Biochemist: The target is a DUF3307 domain-containing protein.

Target sequence: MTHPHRAAKFTTAYALLRAAADVADHWVQSDYCAQAKGATNDSPVTTTDEKTGEERKNGTTEGRRACAWHCVTYTATQGLVLMVGSRAVGVRLHPGAVAGALALSGITHYIADRRVPNGVLQRLAKGLGKERFFKLADHGMNGAYALDQAWHHGAETLAALIAAAK

Starting minibinder sequence: DDHHHHHSSSSAEMMMMMLLMILLMMKLFAASADGDDDESDEKFEKLVIALVHVLVKANKKMIDDVYHDDDD

Predicted structure:
């Protein structure tokens, strides 16, 4: 048999990171950040304050800031859920492993969520023969979202392996 | 772009909130290692609640700073 403690650490970390990722992306992420995080000066995004109707035009600087802030709240959510959940089930994770896992998670999340024209996710889809799927958006299918989610799930698996490695 | 740097106190507040989140995470990690008694559980829970509150406030502050810079 392999290392039962490492397997328990991995499965605990993966379950918590994956659940926290969905919470962070869909509940914690502000509507502003979700809209602005892909903005560039060449492809700006206008956002509207939910409370007042006030508008803001977002370019490259605003897009980078929005994406970075989303990644801060995303990794904070994952860290919180990871510590609460691992404590609740009696699994002890190493501090350095957790820091490394969250760093990988945050960095990879920024890379995919900075959804600029010809960005990393689109370039990867093109290089792997998936560009038609990436652009598919009809009848409940969103190919870009599906590929984005696959990227994040892979990154969460890697982060969980890191969290379990020590 | 000098249009995005007109409120230094707003930037300072966001930096303070980020530092507070980091501090709370460090304390939370330390509390998770203290042991299994009821006092450790109460300390841990209080840190969780504090971190959630700071996260919610920081997220709201970020949005407010985007739209209402001159109100601060």
């Amino acid at each position: 048999m392999t290392h039962p403690h490492r397997a328990a650490k991995f499965t605990t970390a993966y379950a918590l990171l994956r659940a926290a990722a969905d919470v962070a992306d869909h509940w914690v992420q502000s509507d502003y950040c979700a809209q602005a995080k892909g903005a560039t000066n060449d492809s700006p995004v206008t956002t509207t304050d939910e409370k007042t109707g006030e508008e803001r035009k977002n370019g490259t600087t605003e897009g980078r800031r929005a994406c970075a802030w989303h990644c801060v709240t995303y990794t904070a959510t994952q860290g919180l859920v990871l510590m609460v959940g691992s404590r609740a089930v009696g699994v002890r994770l190493h501090p350095g492993a957790v820091a490394g896992a969250l760093a990988l998670s945050g960095i990879t999340h920024y890379i995919a969520d900075r959804r600029v024209p010809n960005g990393v996710l689109q370039r990867l889809a093109k290089g792997l023969g998936k560009e038609r799927f990436f652009k598919l958006a009809d009848h409940g299918m969103n190919g870009a979202y599906a590929l984005d989610q696959a990227w994040h799930h892979g990154a969460e698996t890697l982060a969980a392996l890191i969290a379990a490695a020590k | 772009d000098d249009h995005h740097h007109h409120h230094s106190s707003s930037s300072a507040e966001m930096m303070m909130m980020m530092l507070l989140m980091i501090l709370l995470m460090m304390k939370l990690f330390a509390a998770s290692a203290d042991g299994d008694d009821d006092e450790s559980d109460e300390k841990f829970e209080k840190l969780v609640i504090a971190l959630v509150h700071v996260l919610v406030k920081a997220n709201k502050k970020m949005i407010d700073d985007v739209y209402h810079d001159d109100d601060d």

Structural biologist: Every structure and effect discussed here comes from computational prediction, not measurement.

Biochemist: Give me a call on the binder swap F29->V: keep, cut, or indifferent?

Structural biologist: Keep; predicted binding improves. On binder helix 1, valine reaches the same target residues as phenylalanine: M83, P95 and V98. The helix also gains contacts with target A68, V72 and T73, though hydrogen bonds to R87 and W69 disappear elsewhere. Perhaps the smaller side chain lets it settle closer. This becomes the parent, the design that carries forward.

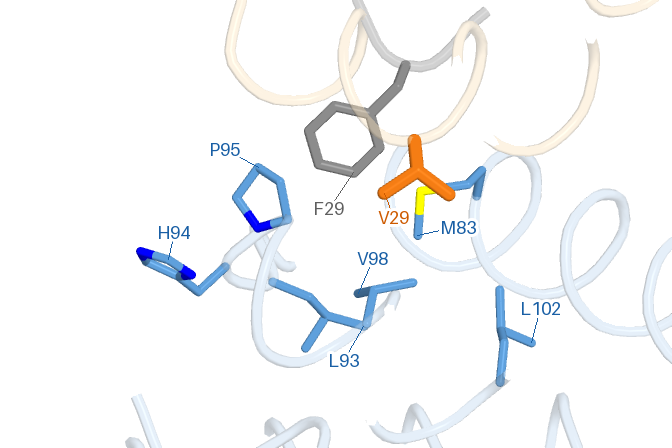
F29->V near target M83, P95 and V98, with the old side chain gray, the new one orange and target residues blue. These views use one predicted model apiece and draw its polar contacts as dashes; some don't hold up in repeat predictions, and the text doesn't count them.

Biochemist: Does L55->W improve binding to the target?

Structural biologist: No, predicted binding is far worse. The parent's leucine, on helix 2, rests against target T73 and A76. With tryptophan, the binder cannot be placed reliably, which suggests too little room for its large ring system.

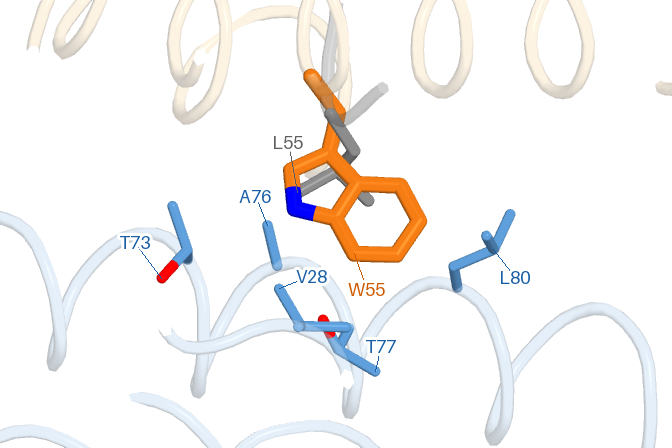
L55->W near target T73, A76 and L80.

Biochemist: Does F44->N/V48->L/V66->A/Y67->L hurt binding?

Structural biologist: Yes, badly, by prediction. In the parent's helix 2, F44 covers target M83, V84 and R87, V48 meets L80 and V84, V66 meets Y32 and R56, and Y67 hydrogen-bonds to T47. The variant has no dependable arrangement. Losing aromatic rings at both ends of the helix could explain that, but no swap is isolated.

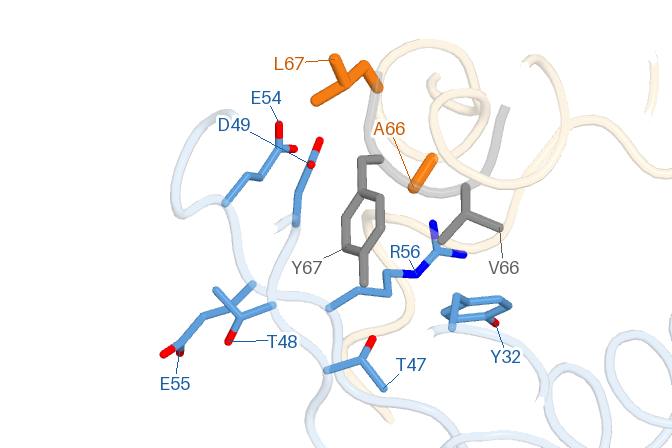
Y67->L and V66->A, laid onto the parent's pose, near target Y32, T47 and R56.

Biochemist: Does I22->L/S32->G/V52->K/L55->F disrupt association with the target?

Structural biologist: Yes, modelled association suffers severely, and the binder's placement becomes uncertain. In the parent, I22 touches target V72, S32 grazes M83, V52 meets L80, and L55 meets T73 and A76. I suspect the charge beside nonpolar L80 or the bulk at binder position 55, though glycine could also loosen helix 1.

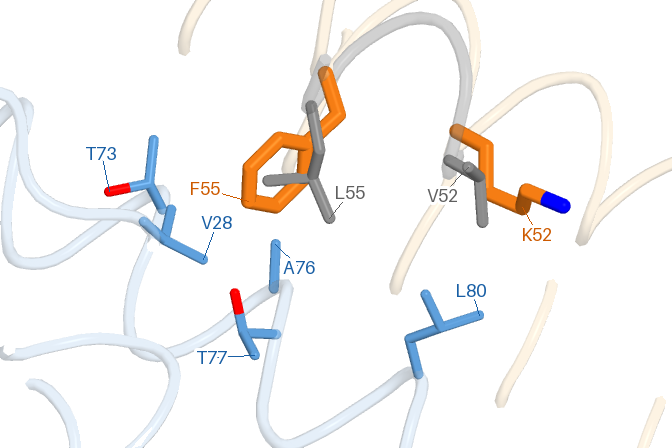
L55->F and V52->K near target T73, A76 and L80.

Biochemist: Should I expect D36->R/S40->I/V48->I/L55->E to leave binding intact, or change it?

Structural biologist: Expect a large change for the worse, with no trustworthy pose. Binder D36, in a loop, forms a salt bridge with target R92, which arginine would tend to repel. Glutamate puts a charge where L55 packs against target T73 and A76. Either could hurt. Binder S40 has no consistent contact and position 48 stays hydrophobic, but those swaps can't be cleared.

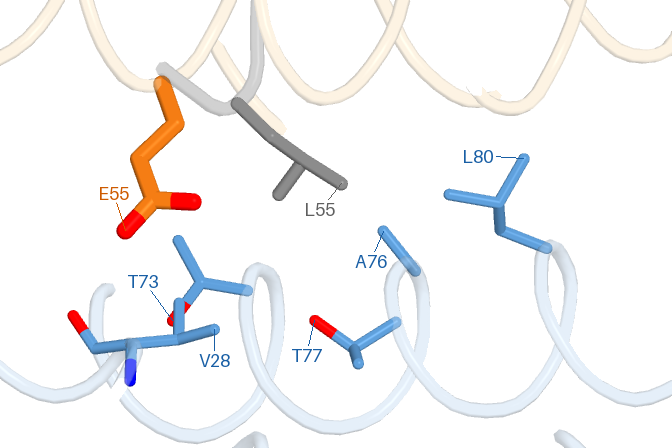
L55->E, laid onto the parent's pose, near target T73 and A76.

Biochemist: Your call on D36->K/Y67->Q: keep, cut, or indifferent?

Structural biologist: Cut; predicted binding falls sharply. Binder Y67 hydrogen-bonds to target T47 and lies across strand residues T48, D49, E54 and R56, whereas glutamine only brushes T52. Lysine gives up the salt bridge to target R92, and binder V66 stops packing against R56. Both swaps remove interactions, so the cost may be shared.

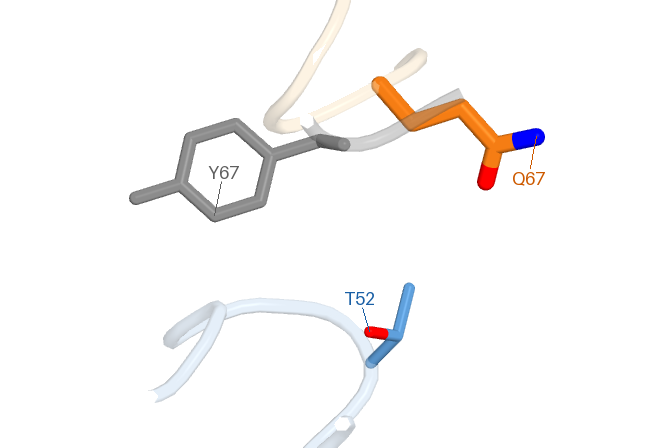
Y67->Q near target T52, with the parent laid onto the new pose.

Biochemist: Does L28->F/N59->H improve binding?

Structural biologist: No, it is predicted to be much worse, and no convincing complex emerges. In the parent, L28 on helix 1 nestles against target L80 and M83, while N59 on helix 2 hydrogen-bonds to the backbone of target V28. Rings may fit these sites poorly, though this trial alone can't separate them.

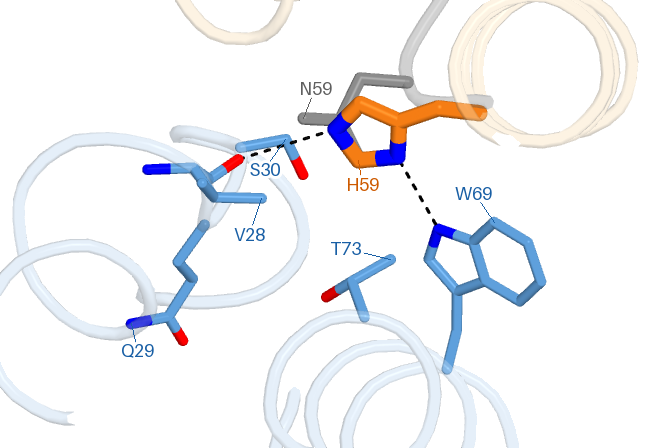
N59->H, from the paired swap, near target V28, S30 and W69.

Biochemist: Does N59->H alone hurt binding?

Structural biologist: Yes, it hurts predicted binding. Histidine still touches target S30 but loses the hydrogen bond to V28, so asparagine's amide seems better placed for that backbone. The drop is smaller than with the pair, implying that L28->F adds harm there.

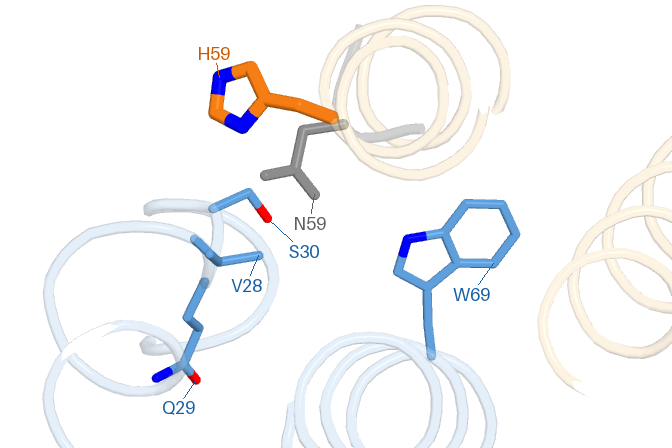
N59->H alone near target V28, Q29 and S30.

Biochemist: Does M18->Q/L28->W disrupt association?

Structural biologist: Yes, heavily, in the prediction, and the binder shifts. M18 on helix 1 lies against target A68, W69 and V72; glutamine ends up at W27 instead. Tryptophan loses leucine's hold on target L80 and M83, and binder M14 leaves R65 and W69. Added polarity, added bulk or both may unseat the helix.

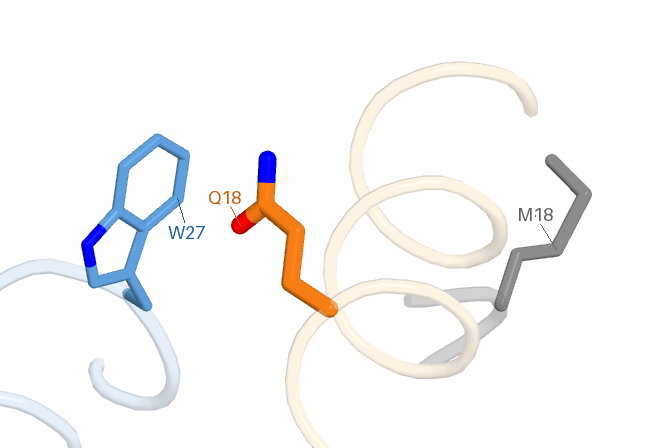
M18->Q near target W27, with the parent laid onto the new pose.

Biochemist: Should I expect S32->D/M62->F to leave binding intact, or change it?

Structural biologist: Expect a change for the better, making this the parent. Where serine only skims the target, aspartate on helix 1 packs against M83, forms a salt bridge with R87 and makes backbone hydrogen bonds to R87 and R92. On helix 2, phenylalanine keeps methionine's contacts with target Y32 and W69 and adds C33 and R65. Charge pairing and aromatic packing are both plausible contributors.

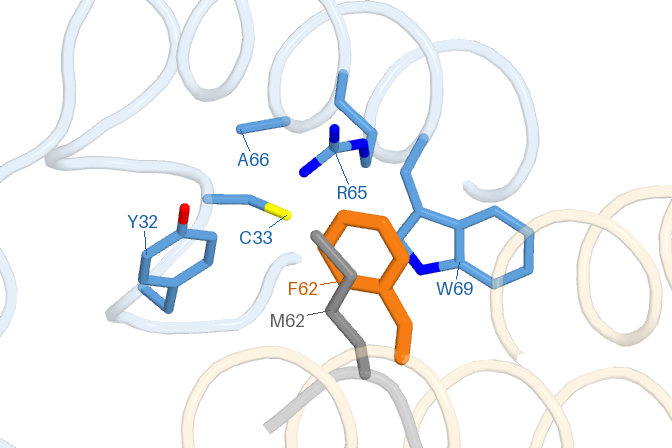
M62->F near target Y32, C33, R65 and W69.

Biochemist: Keep, cut, or indifferent on H68->F?

Structural biologist: Indifferent; computed binding is about flat. This position is in the binder's tail beyond helix 2, where neither side chain engages the target consistently. The parent keeps histidine.

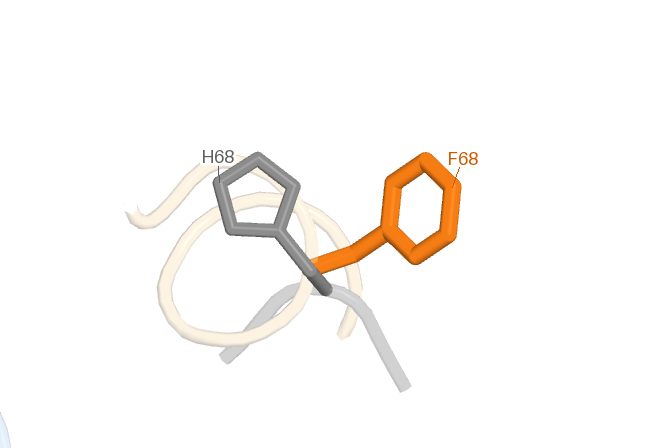
H68->F, with no target residue close enough to draw.

Biochemist: Does M18->A/F62->L/V66->E/D69->M improve binding?

Structural biologist: No, the prediction is far worse, and the pose is unreliable. In the parent, M18 and F62 both contact target W69, while F62 and V66 contact target Y32. Trimming side chains and adding a charge probably weakens packing around those rings, though individual effects are unresolved. Binder D69, in the tail, has no regular partner.

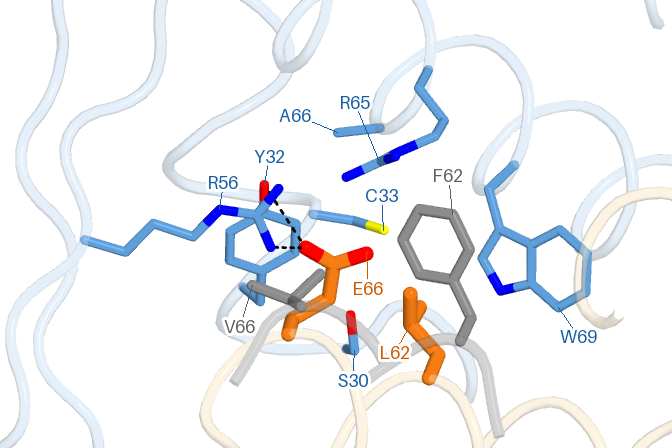
F62->L and V66->E near target Y32, R56 and W69.

Biochemist: Does S11->L hurt binding?

Structural biologist: No, predicted binding is essentially unchanged. Early in helix 1, neither this parent's serine nor the leucine holds a lasting target contact, so the extra hydrophobic surface apparently goes unused. Serine stays.

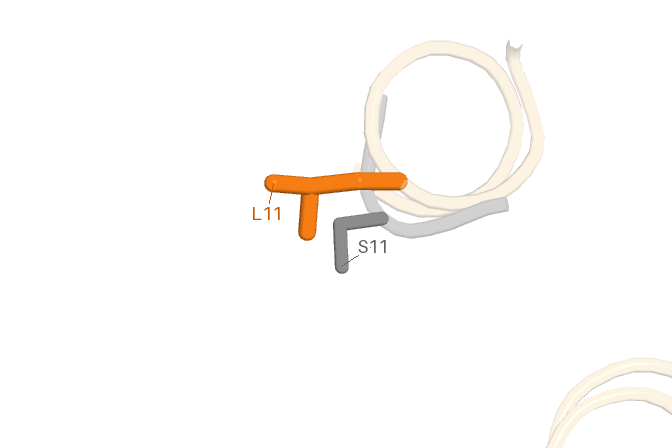
S11->L, with no target residue near enough to show.

Biochemist: Does V29->I/D32->Y/D34->A/V48->A disrupt association?

Structural biologist: No, predicted association improves, and this becomes the parent. Isoleucine keeps target M83 and P95 and also reaches V98 and A99. Binder Y32 trades the salt bridge for packing across target M83, R87 and L93, with hydrogen bonds to S86 and the L93 backbone. The alanines make only glancing contact, A34 with target R92 and A48 with L80 and V84. Fuller packing by helix 1 is my inference, but the swaps come together.

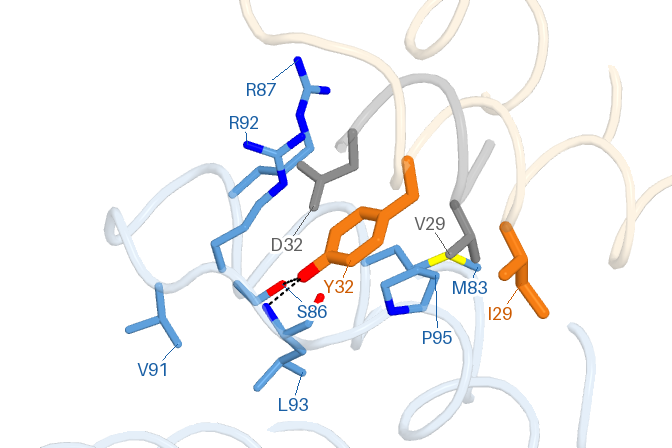
D32->Y and V29->I near target M83, S86, R87, L93 and P95.

Biochemist: Should I expect D36->N/L55->F to leave binding intact, or change it?

Structural biologist: Expect it to get far worse, despite new contacts. Asparagine hydrogen-bonds to target R92, and phenylalanine reaches V28 and A76 as well as leucine's partner, T73. But binder N59 loses its bond to the target V28 backbone, and binder M17 leaves W69. The ring may wedge its neighbours away, although it isn't tested alone.

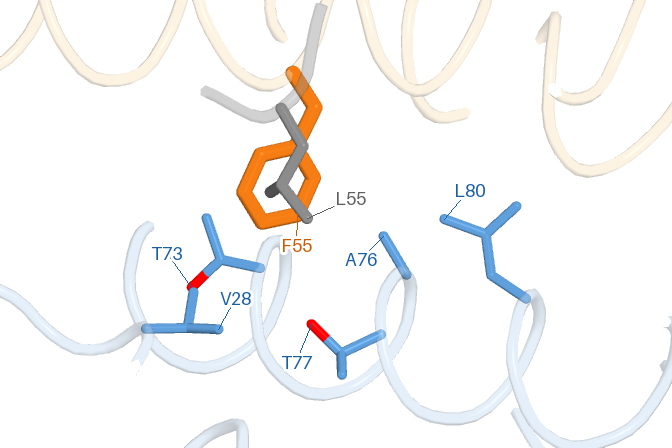
L55->F near target V28, T73 and A76.

Biochemist: Give me a call on S11->P/L55->Y/F62->I/H68->L.

Structural biologist: Cut; predicted binding drops steeply, leaving no credible pose. In this parent, S11 hydrogen-bonds to target R65, L55 meets T73, F62 sits against target Y32, R65 and W69, and H68 just brushes E54 and R56. Proline could distort helix 1, tyrosine could crowd its site, and isoleucine gives up aromatic packing. Any of these might contribute.

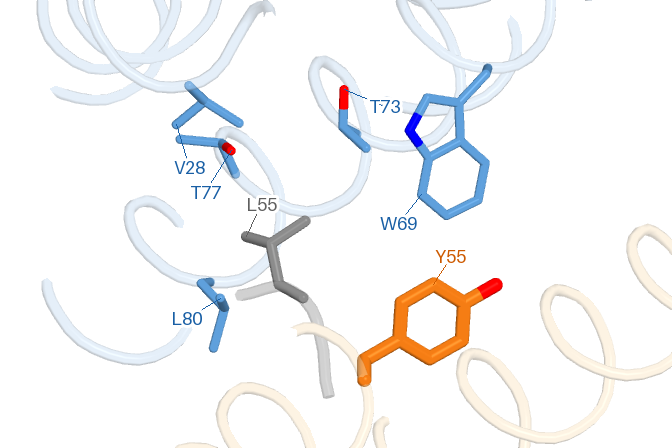
L55->Y, laid onto the parent's pose, near target V28, W69 and T73.

Biochemist: Which design comes out best overall?

Structural biologist: The one carrying F29->I/S32->Y/D34->A/V48->A/M62->F relative to the start. It is predicted to bind far better than the starting design, with a confidently modelled interface.

Final sequence: DDHHHHHSSSSAEMMMMMLLMILLMMKLIAAYAAGDDDESDEKFEKLAIALVHVLVKANKKFIDDVYHDDDD

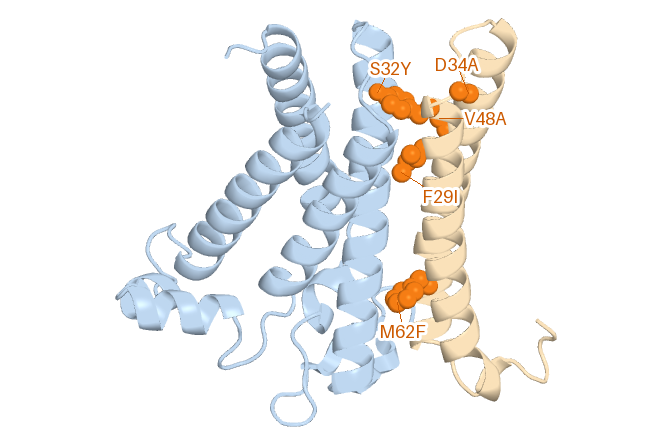
The whole final complex, with the target pale blue, the binder pale orange and side chains that differ from the start as orange spheres.

Biochemist: So what does this target want from a binder?

Structural biologist: The predictions favor two helices laying fitted hydrophobic side chains along the target, from W69 past L80 and M83 to P95. On binder helix 1, that means methionines at 17, 18 and 21 around target W69, leucine at 28, and a branched aliphatic residue at 29. Tyrosine at 32 offers both packing and hydrogen bonds.

On binder helix 2, they favor F44 over target M83 and V84, D41 paired with R87, leucine at 55, and asparagine at 59 for the target V28 backbone. Aromatics suit the far end, with F62 against target Y32 and W69, and Y67 across the strands. Support for binder positions 32, 44, 62 and 67 comes from combined swaps, and D41 is never varied.

They disfavor histidine at 59 and, most consistently, replacing L55: every variant with a ring or a charge there fares far worse, though only tryptophan is tried alone. Rings at 28 and small or polar residues at 18 also look risky, while extra hydrophobicity at peripheral positions 11 and 68 brings no predicted gain.